Designing a minibinder against a Polaribacter LprI domain

Let's begin with the surface the binder covers: a patch of helices and connecting loops, mixing hydrophobic, polar and charged side chains. It belongs to a lysozyme inhibitor LprI N-terminal domain-containing protein from Polaribacter.

Here is the target: MKKLLTLLALIVLSCCSKEVNEYDIILKKIDKSYQVKLDSGKFMLKTEREYSIRLDSLMQIVYSDLLTTKKAKKHLIEIEQNKWILQRKLKIENIRKHNNKLIEEIGFIPNDVKLLLYNEKSEATRKRVLELIHQF

And here is the 94-residue starting binder, our first lead: MTREEYKRLRRREMREAVREGVPDPELRRAALRAVDNAVEGMFADDDRPLSDIPPEVARAAKDALAAAYRRRPGSSFGPSAINPFGILARRRPR

Structure prediction before any mutation:
Amino acid sequence: MKKLLTLLALIVLSCCSKEVNEYDIILKKIDKSYQVKLDSGKFMLKTEREYSIRLDSLMQIVYSDLLTTKKAKKHLIEIEQNKWILQRKLKIENIRKHNNKLIEEIGFIPNDVKLLLYNEKSEATRKRVLELIHQF
Amino acid sequence: MTREEYKRLRRREMREAVREGVPDPELRRAALRAVDNAVEGMFADDDRPLSDIPPEVARAAKDALAAAYRRRPGSSFGPSAINPFGILARRRPR
Repeated sequence: MKKLLTLLALIVLSCCSKEVNEYDIILKKIDKSYQVKLDSGKFMLKTEREYSIRLDSLMQIVYSDLLTTKKAKKHLIEIEQNKWILQRKLKIENIRKHNNKLIEEIGFIPNDVKLLLYNEKSEATRKRVLELIHQF
Repeated sequence: MTREEYKRLRRREMREAVREGVPDPELRRAALRAVDNAVEGMFADDDRPLSDIPPEVARAAKDALAAAYRRRPGSSFGPSAINPFGILARRRPR
């Protein structure tokens, strides 16, 4: 009895470790691609935008897989994710609002403001990817 | 305020932060040049290529800007002033 339960637990842990390792590999590839483009010193805005989009896509994948794996907690996971999405949106809006009056007066959004918004979104999203991974 | 006036304000604020926050004269001089280059990129109409900035210069400038922002979080420094070099500092010389 105990040996069978121990063996079953090892099989389950091994399966969960494979999925988590796969997400970590994907995240490292996203980070490496981003760093390579930063090292080229070209197209700052394109690089930041692409990084943000790729992290958001990974987050959606991890979230979808988490809902399938943790069916008993699905409703709670959905509530927490919806709350997090709103909190990210509000954070980005607050940063943008800080600059809105000047943007309207000068008729131009400086590139550092655009970079800041992408970077803040990417940092929040990357942190959330890791949080979701740890819920497996 | 016009675009050019705002650009001059941002350059002045960033340069002052570097003068206050980078005590080594040679490193400070290099960081001031890095600020000037960053400001040109901030106000360019296109996605301008980055200038090569040695990592130690970019780190010193970034740390100085962050320190200045902590002293005056609701003033002339916005969140964008704290990390214009964060992305640039990841570049390594070959």

Every structure and binding effect you'll meet is a computed estimate, untested by experiment. At the outset, the binder has no reliable placement on the target. Replacements are always in the binder, and each design is compared with the current lead.

1. I'd call Asp46→Met neutral for predicted binding. This loop position trades a negative charge for a flexible hydrophobic side chain, but the binder's placement stays uncertain, so we have no contacts to interpret.

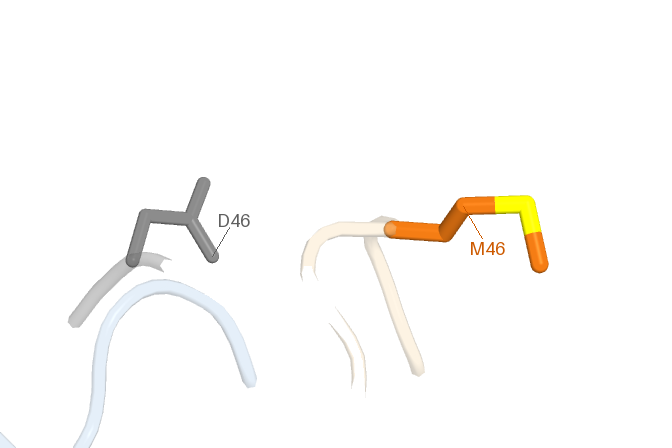
Asp46→Met, with the old binder overlaid on the new pose and no target residue near enough to draw; close-ups show old side chains in gray, new ones in orange and target residues in blue. Only one of the repeated predictions is pictured each time, with dashes for its possible hydrogen bonds; a bond that most other predictions lack is treated as absent in the text.

2. For Met1→Leu + Asp45→Leu, the computed outcome against the current lead is a wash. Leucines at the N-terminus and in a loop still leave the binder without a settled position.

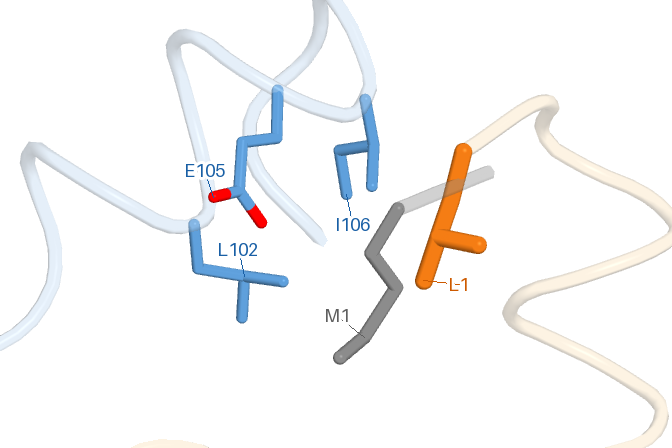
Met1→Leu beside the target's Leu102, Glu105 and Ile106.

3. If we introduce Glu4→Arg + Tyr6→Arg, the predicted verdict is impairment. The first helix gains positive charge and loses an aromatic ring, but with neither complex well defined, contacts can't explain the loss.

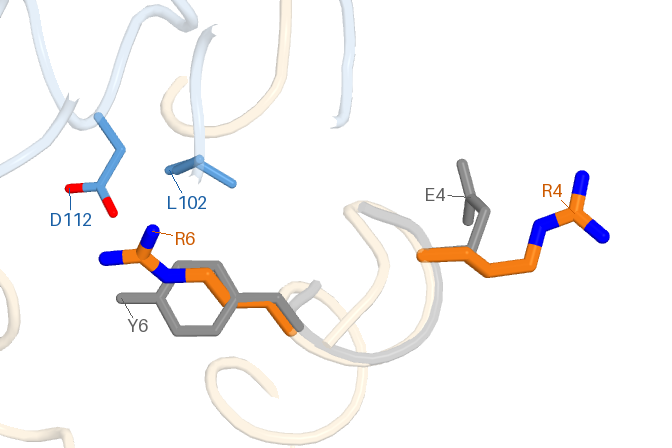
Glu4→Arg + Tyr6→Arg near the target's Leu102 and Asp112, with the old binder overlaid on the new pose.

4. Relative to the current lead, Phe43→Gln is expected to make a poorer binder. The second helix may miss its hydrophobic ring, though the placement is too uncertain to say.

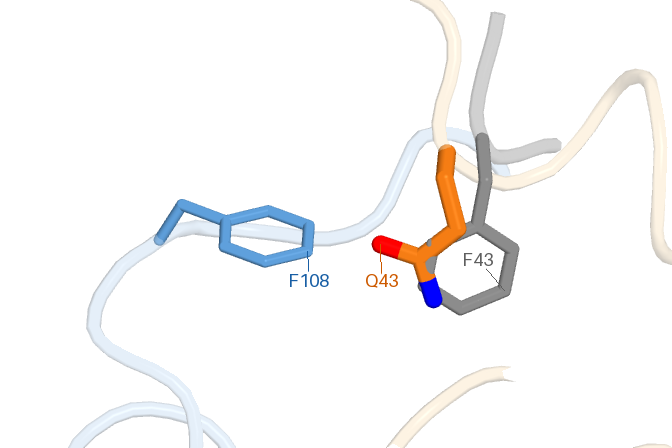
Phe43→Gln near the target's Phe108, with the old binder overlaid on the new pose.

5. I'd call Asn83→Leu a big winner for predicted binding. The binder now takes up a defined position, with Leu83, in its fourth helix, resting against the target's Leu115, Leu116 and Asn119. Leucine probably suits those two greasy neighbors better than a polar amide does, and it also favors a helix. This becomes the current lead.

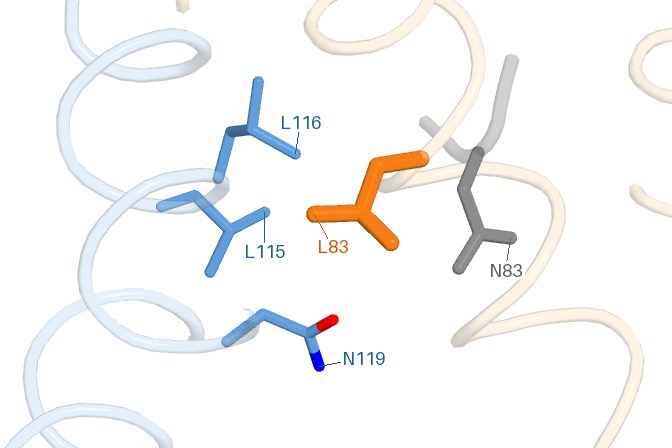
Asn83→Leu with the target's Leu115, Leu116 and Asn119.

6. The modeled outcome for Ser51→Ala + Ile87→Leu is a gain. Loop position 51 makes no lasting target contact with either residue. In the fourth helix, Ile87 touches the target's Leu38 and Leu115, whereas Leu87 meets its Met44. The new shape may fit better, but the replacements arrive together, so neither gets sole credit. We carry both forward.

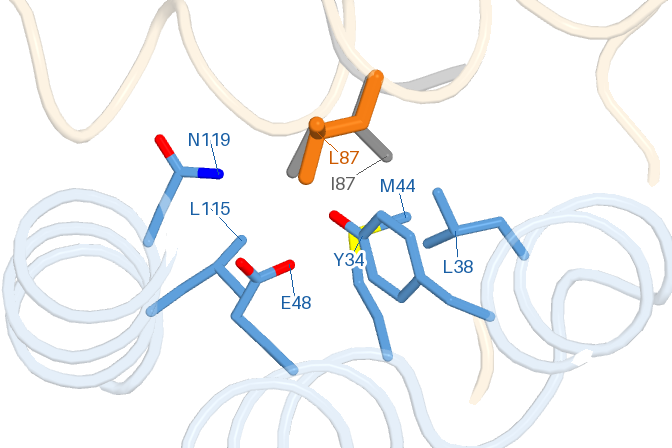
Ile87→Leu among target residues including Leu38, Met44 and Leu115.

7. With Pro84→Phe, the predicted verdict is improvement. Proline already touches the target's Met44 and Leu115; phenylalanine keeps both and adds Asp112, plausibly filling the space more fully. Nearby, the binder's Ala51, Leu87 and Arg90 pick up the target's Gly41, Glu48 and Gln35, respectively, while its Leu50 leaves Met44 and its Leu83 leaves Leu115. This is our new lead.

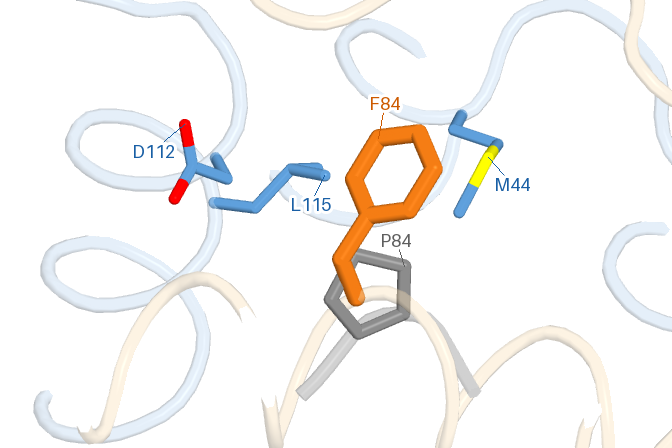
Pro84→Phe with the target's Met44, Asp112 and Leu115.

8. Leu87→Val gives an equivalent binder by prediction. Valine still reaches the target's Leu38 and Met44, exchanging Glu48 for Leu115, and the binder's Arg90 gains a hydrogen bond to the target's Tyr34. A smaller hydrophobic residue seems sufficient here, but the lead keeps leucine.

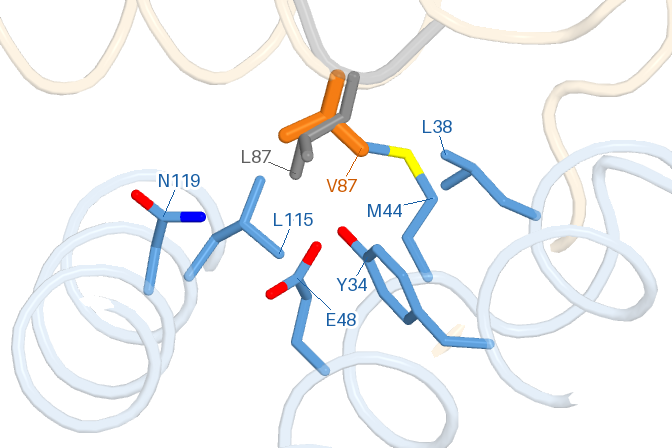
Leu87→Val among target residues including Leu38, Met44, Glu48 and Leu115.

9. I'd call Tyr6→Phe + Ala51→Ser neutral for modeled binding. Without the hydroxyl, the ring at position 6 still lies against the target's Leu102 and Ile106. Ser51 keeps the backbone hydrogen bond and packing that Ala51 now has with the target's Gly41. Restoring serine with no evident cost hints that position 87 drove the gain in design 6.

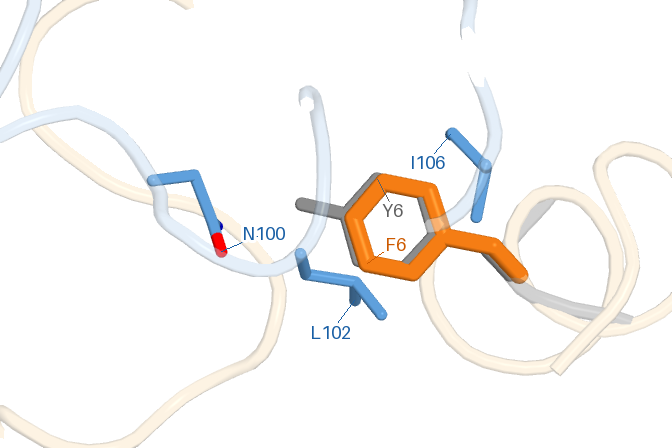
Tyr6→Phe with the target's Asn100, Leu102 and Ile106.

10. For Met42→Ile, the computed outcome is a large loss. This second-helix residue still touches the target's Asp112, but its hydrogen bond with Asn111 no longer joins backbone to backbone. The binder's Leu50 and Ala51 lose a hydrogen bond and packing, respectively, with the target's Gly41, although its Leu83 regains Leu115. Perhaps isoleucine, branching so close to the backbone, disturbs the helix and the loop that follows.

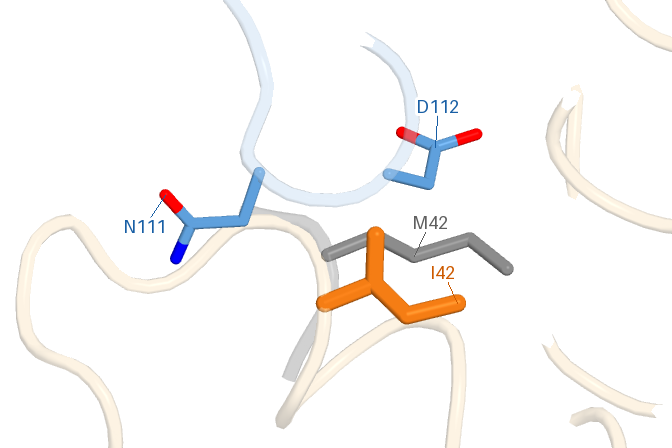
Met42→Ile with the target's Asn111 and Asp112.

11. If we introduce Arg10→Tyr + Ala51→Pro, the predicted verdict is no change. In the first helix, a salt bridge to the target's Asp112 gives way to a hydrogen bond and packing. Proline, which lacks a backbone NH, lets go of the target's Gly41. The binder's Arg48 and Leu50 make new contacts with the target's Met44 as its Leu87 and Leu88 withdraw, so the exchanges may cancel.

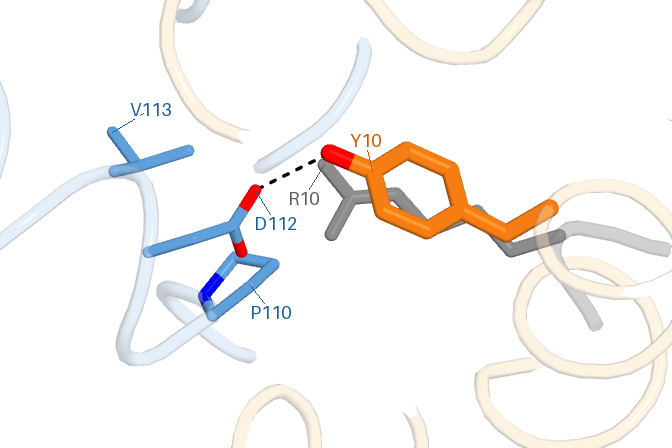
Arg10→Tyr with the target's Pro110, Asp112 and Val113.

12. Relative to the current lead, Leu83→Phe + Leu88→Lys is expected to make a far poorer binder. Phe83 adds the target's Leu115 to Leu116 and Asn119, while Lys88 keeps Met44 and bonds to the backbone of Gly41. However, the binder's Leu50 loses its hydrogen bond to Gly41, and Ala51 its packing there. Crowding at 83 or charge beside Met44 could be responsible; we can't separate them.

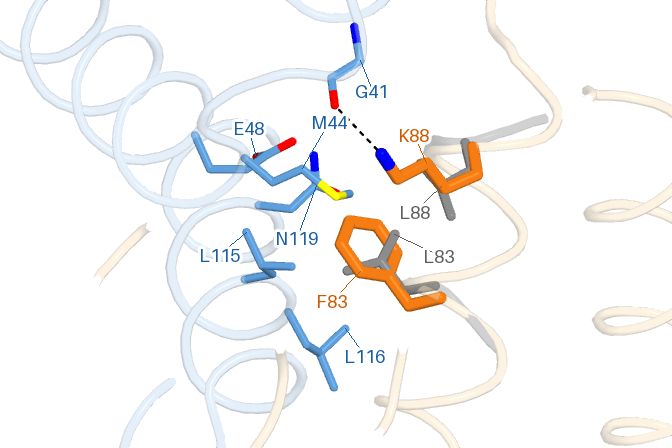
Leu83→Phe + Leu88→Lys among target residues including Gly41, Met44, Leu115, Leu116 and Asn119.

13. I'd call Tyr6→Leu + Ala51→Leu neutral for predicted binding. Leu6 covers the target's Leu102 and Ile106, so a ring seems unnecessary. Leu51 gives up the backbone bond to the target's Gly41 but leans on both Gly41 and Lys42.

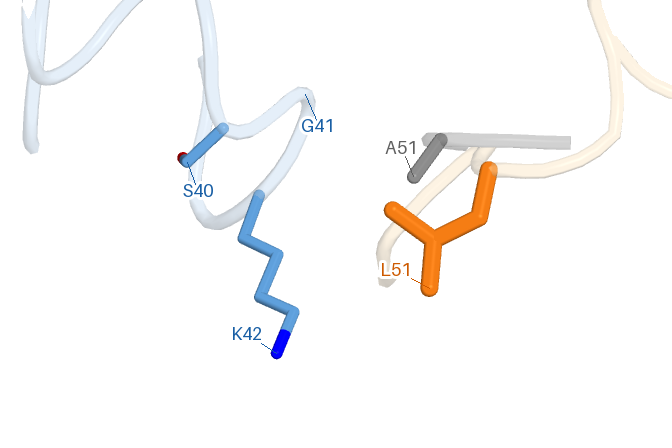
Ala51→Leu with the target's Ser40, Gly41 and Lys42.

14. The modeled outcome for Asp47→Lys is a wash. In this loop, aspartate hydrogen-bonds to the backbone of the target's Met44, Leu45 and Lys46, and touches Phe43 and Leu45. Lysine keeps only Phe43. You might expect a penalty, and the contacts don't explain its absence.

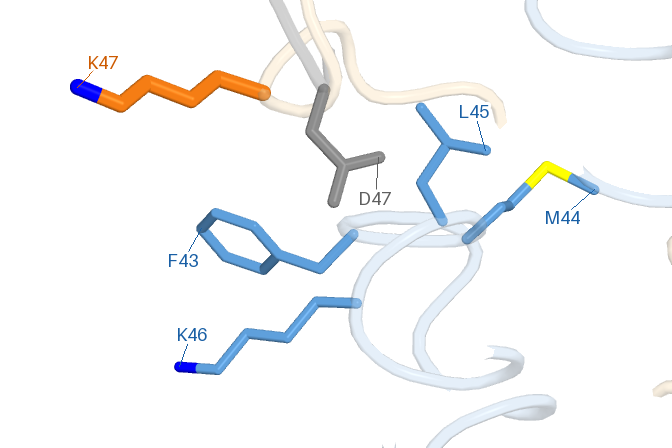
Asp47→Lys with the target's Phe43, Met44, Leu45 and Lys46.

15. With Gly41→Ser in the binder's second helix, the predicted verdict is no change. The hydrogen bond to the target's Asn111 survives, presumably because it uses the binder's backbone, which serine supplies equally well.

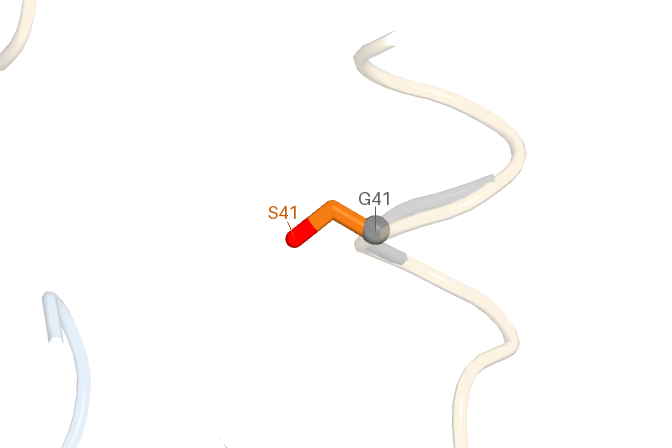
Gly41→Ser, with no target residue near enough to draw.

16. Tyr6→Ile is expected to give an equivalent binder. Isoleucine maintains contact with the target's Leu102 and Ile106, while the binder's Arg3 gains Ile106 and its Leu87 gains Leu115. Again, hydrophobic character seems to matter more here than exact shape.

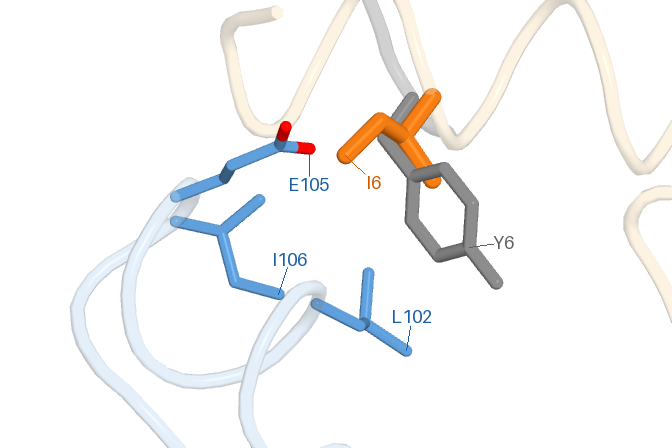
Tyr6→Ile with the target's Leu102, Glu105 and Ile106.

The best overall is therefore design 7, carrying Ser51→Ala + Asn83→Leu + Pro84→Phe + Ile87→Leu. It has a confidently modeled interface and is predicted to bind far better than the starting binder.

Its sequence is: MTREEYKRLRRREMREAVREGVPDPELRRAALRAVDNAVEGMFADDDRPLADIPPEVARAAKDALAAAYRRRPGSSFGPSAILFFGLLARRRPR

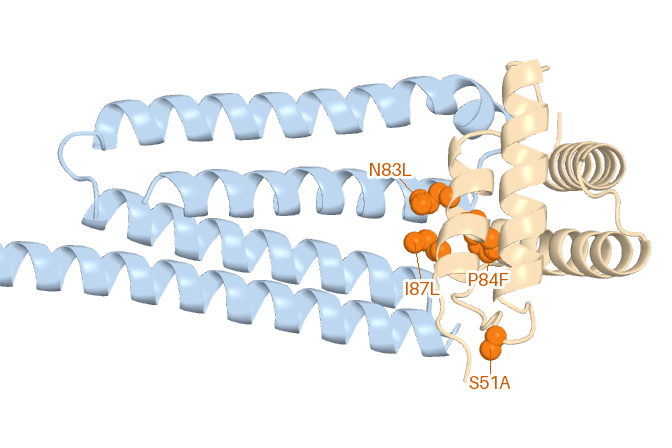
The final complex, with the target in pale blue, the binder in pale orange and side chains that differ from the start as orange spheres.

So what does this target want? Above all, the predictions favor a hydrophobic face on the binder's fourth helix: leucine at 83 against the target's Leu116 and Asn119, phenylalanine at 84 against Met44 and Leu115, and leucine or valine at 87 against Leu38 and Met44.

They also favor keeping the binder's Met42, beside the target's Asn111 and Asp112, and probably its Phe43, which ends up against Phe108 and Pro110. Binder position 6 accepts aromatic or aliphatic hydrophobes, while 41, 47 and 51 tolerate the replacements tried.

The predictions argue against isoleucine at 42, glutamine at 43, arginines at 4 and 6 together, and phenylalanine at 83 paired with lysine at 88. Both large losses break the hydrogen bond from the binder's Leu50 to the target's Gly41, so that backbone contact looks worth preserving.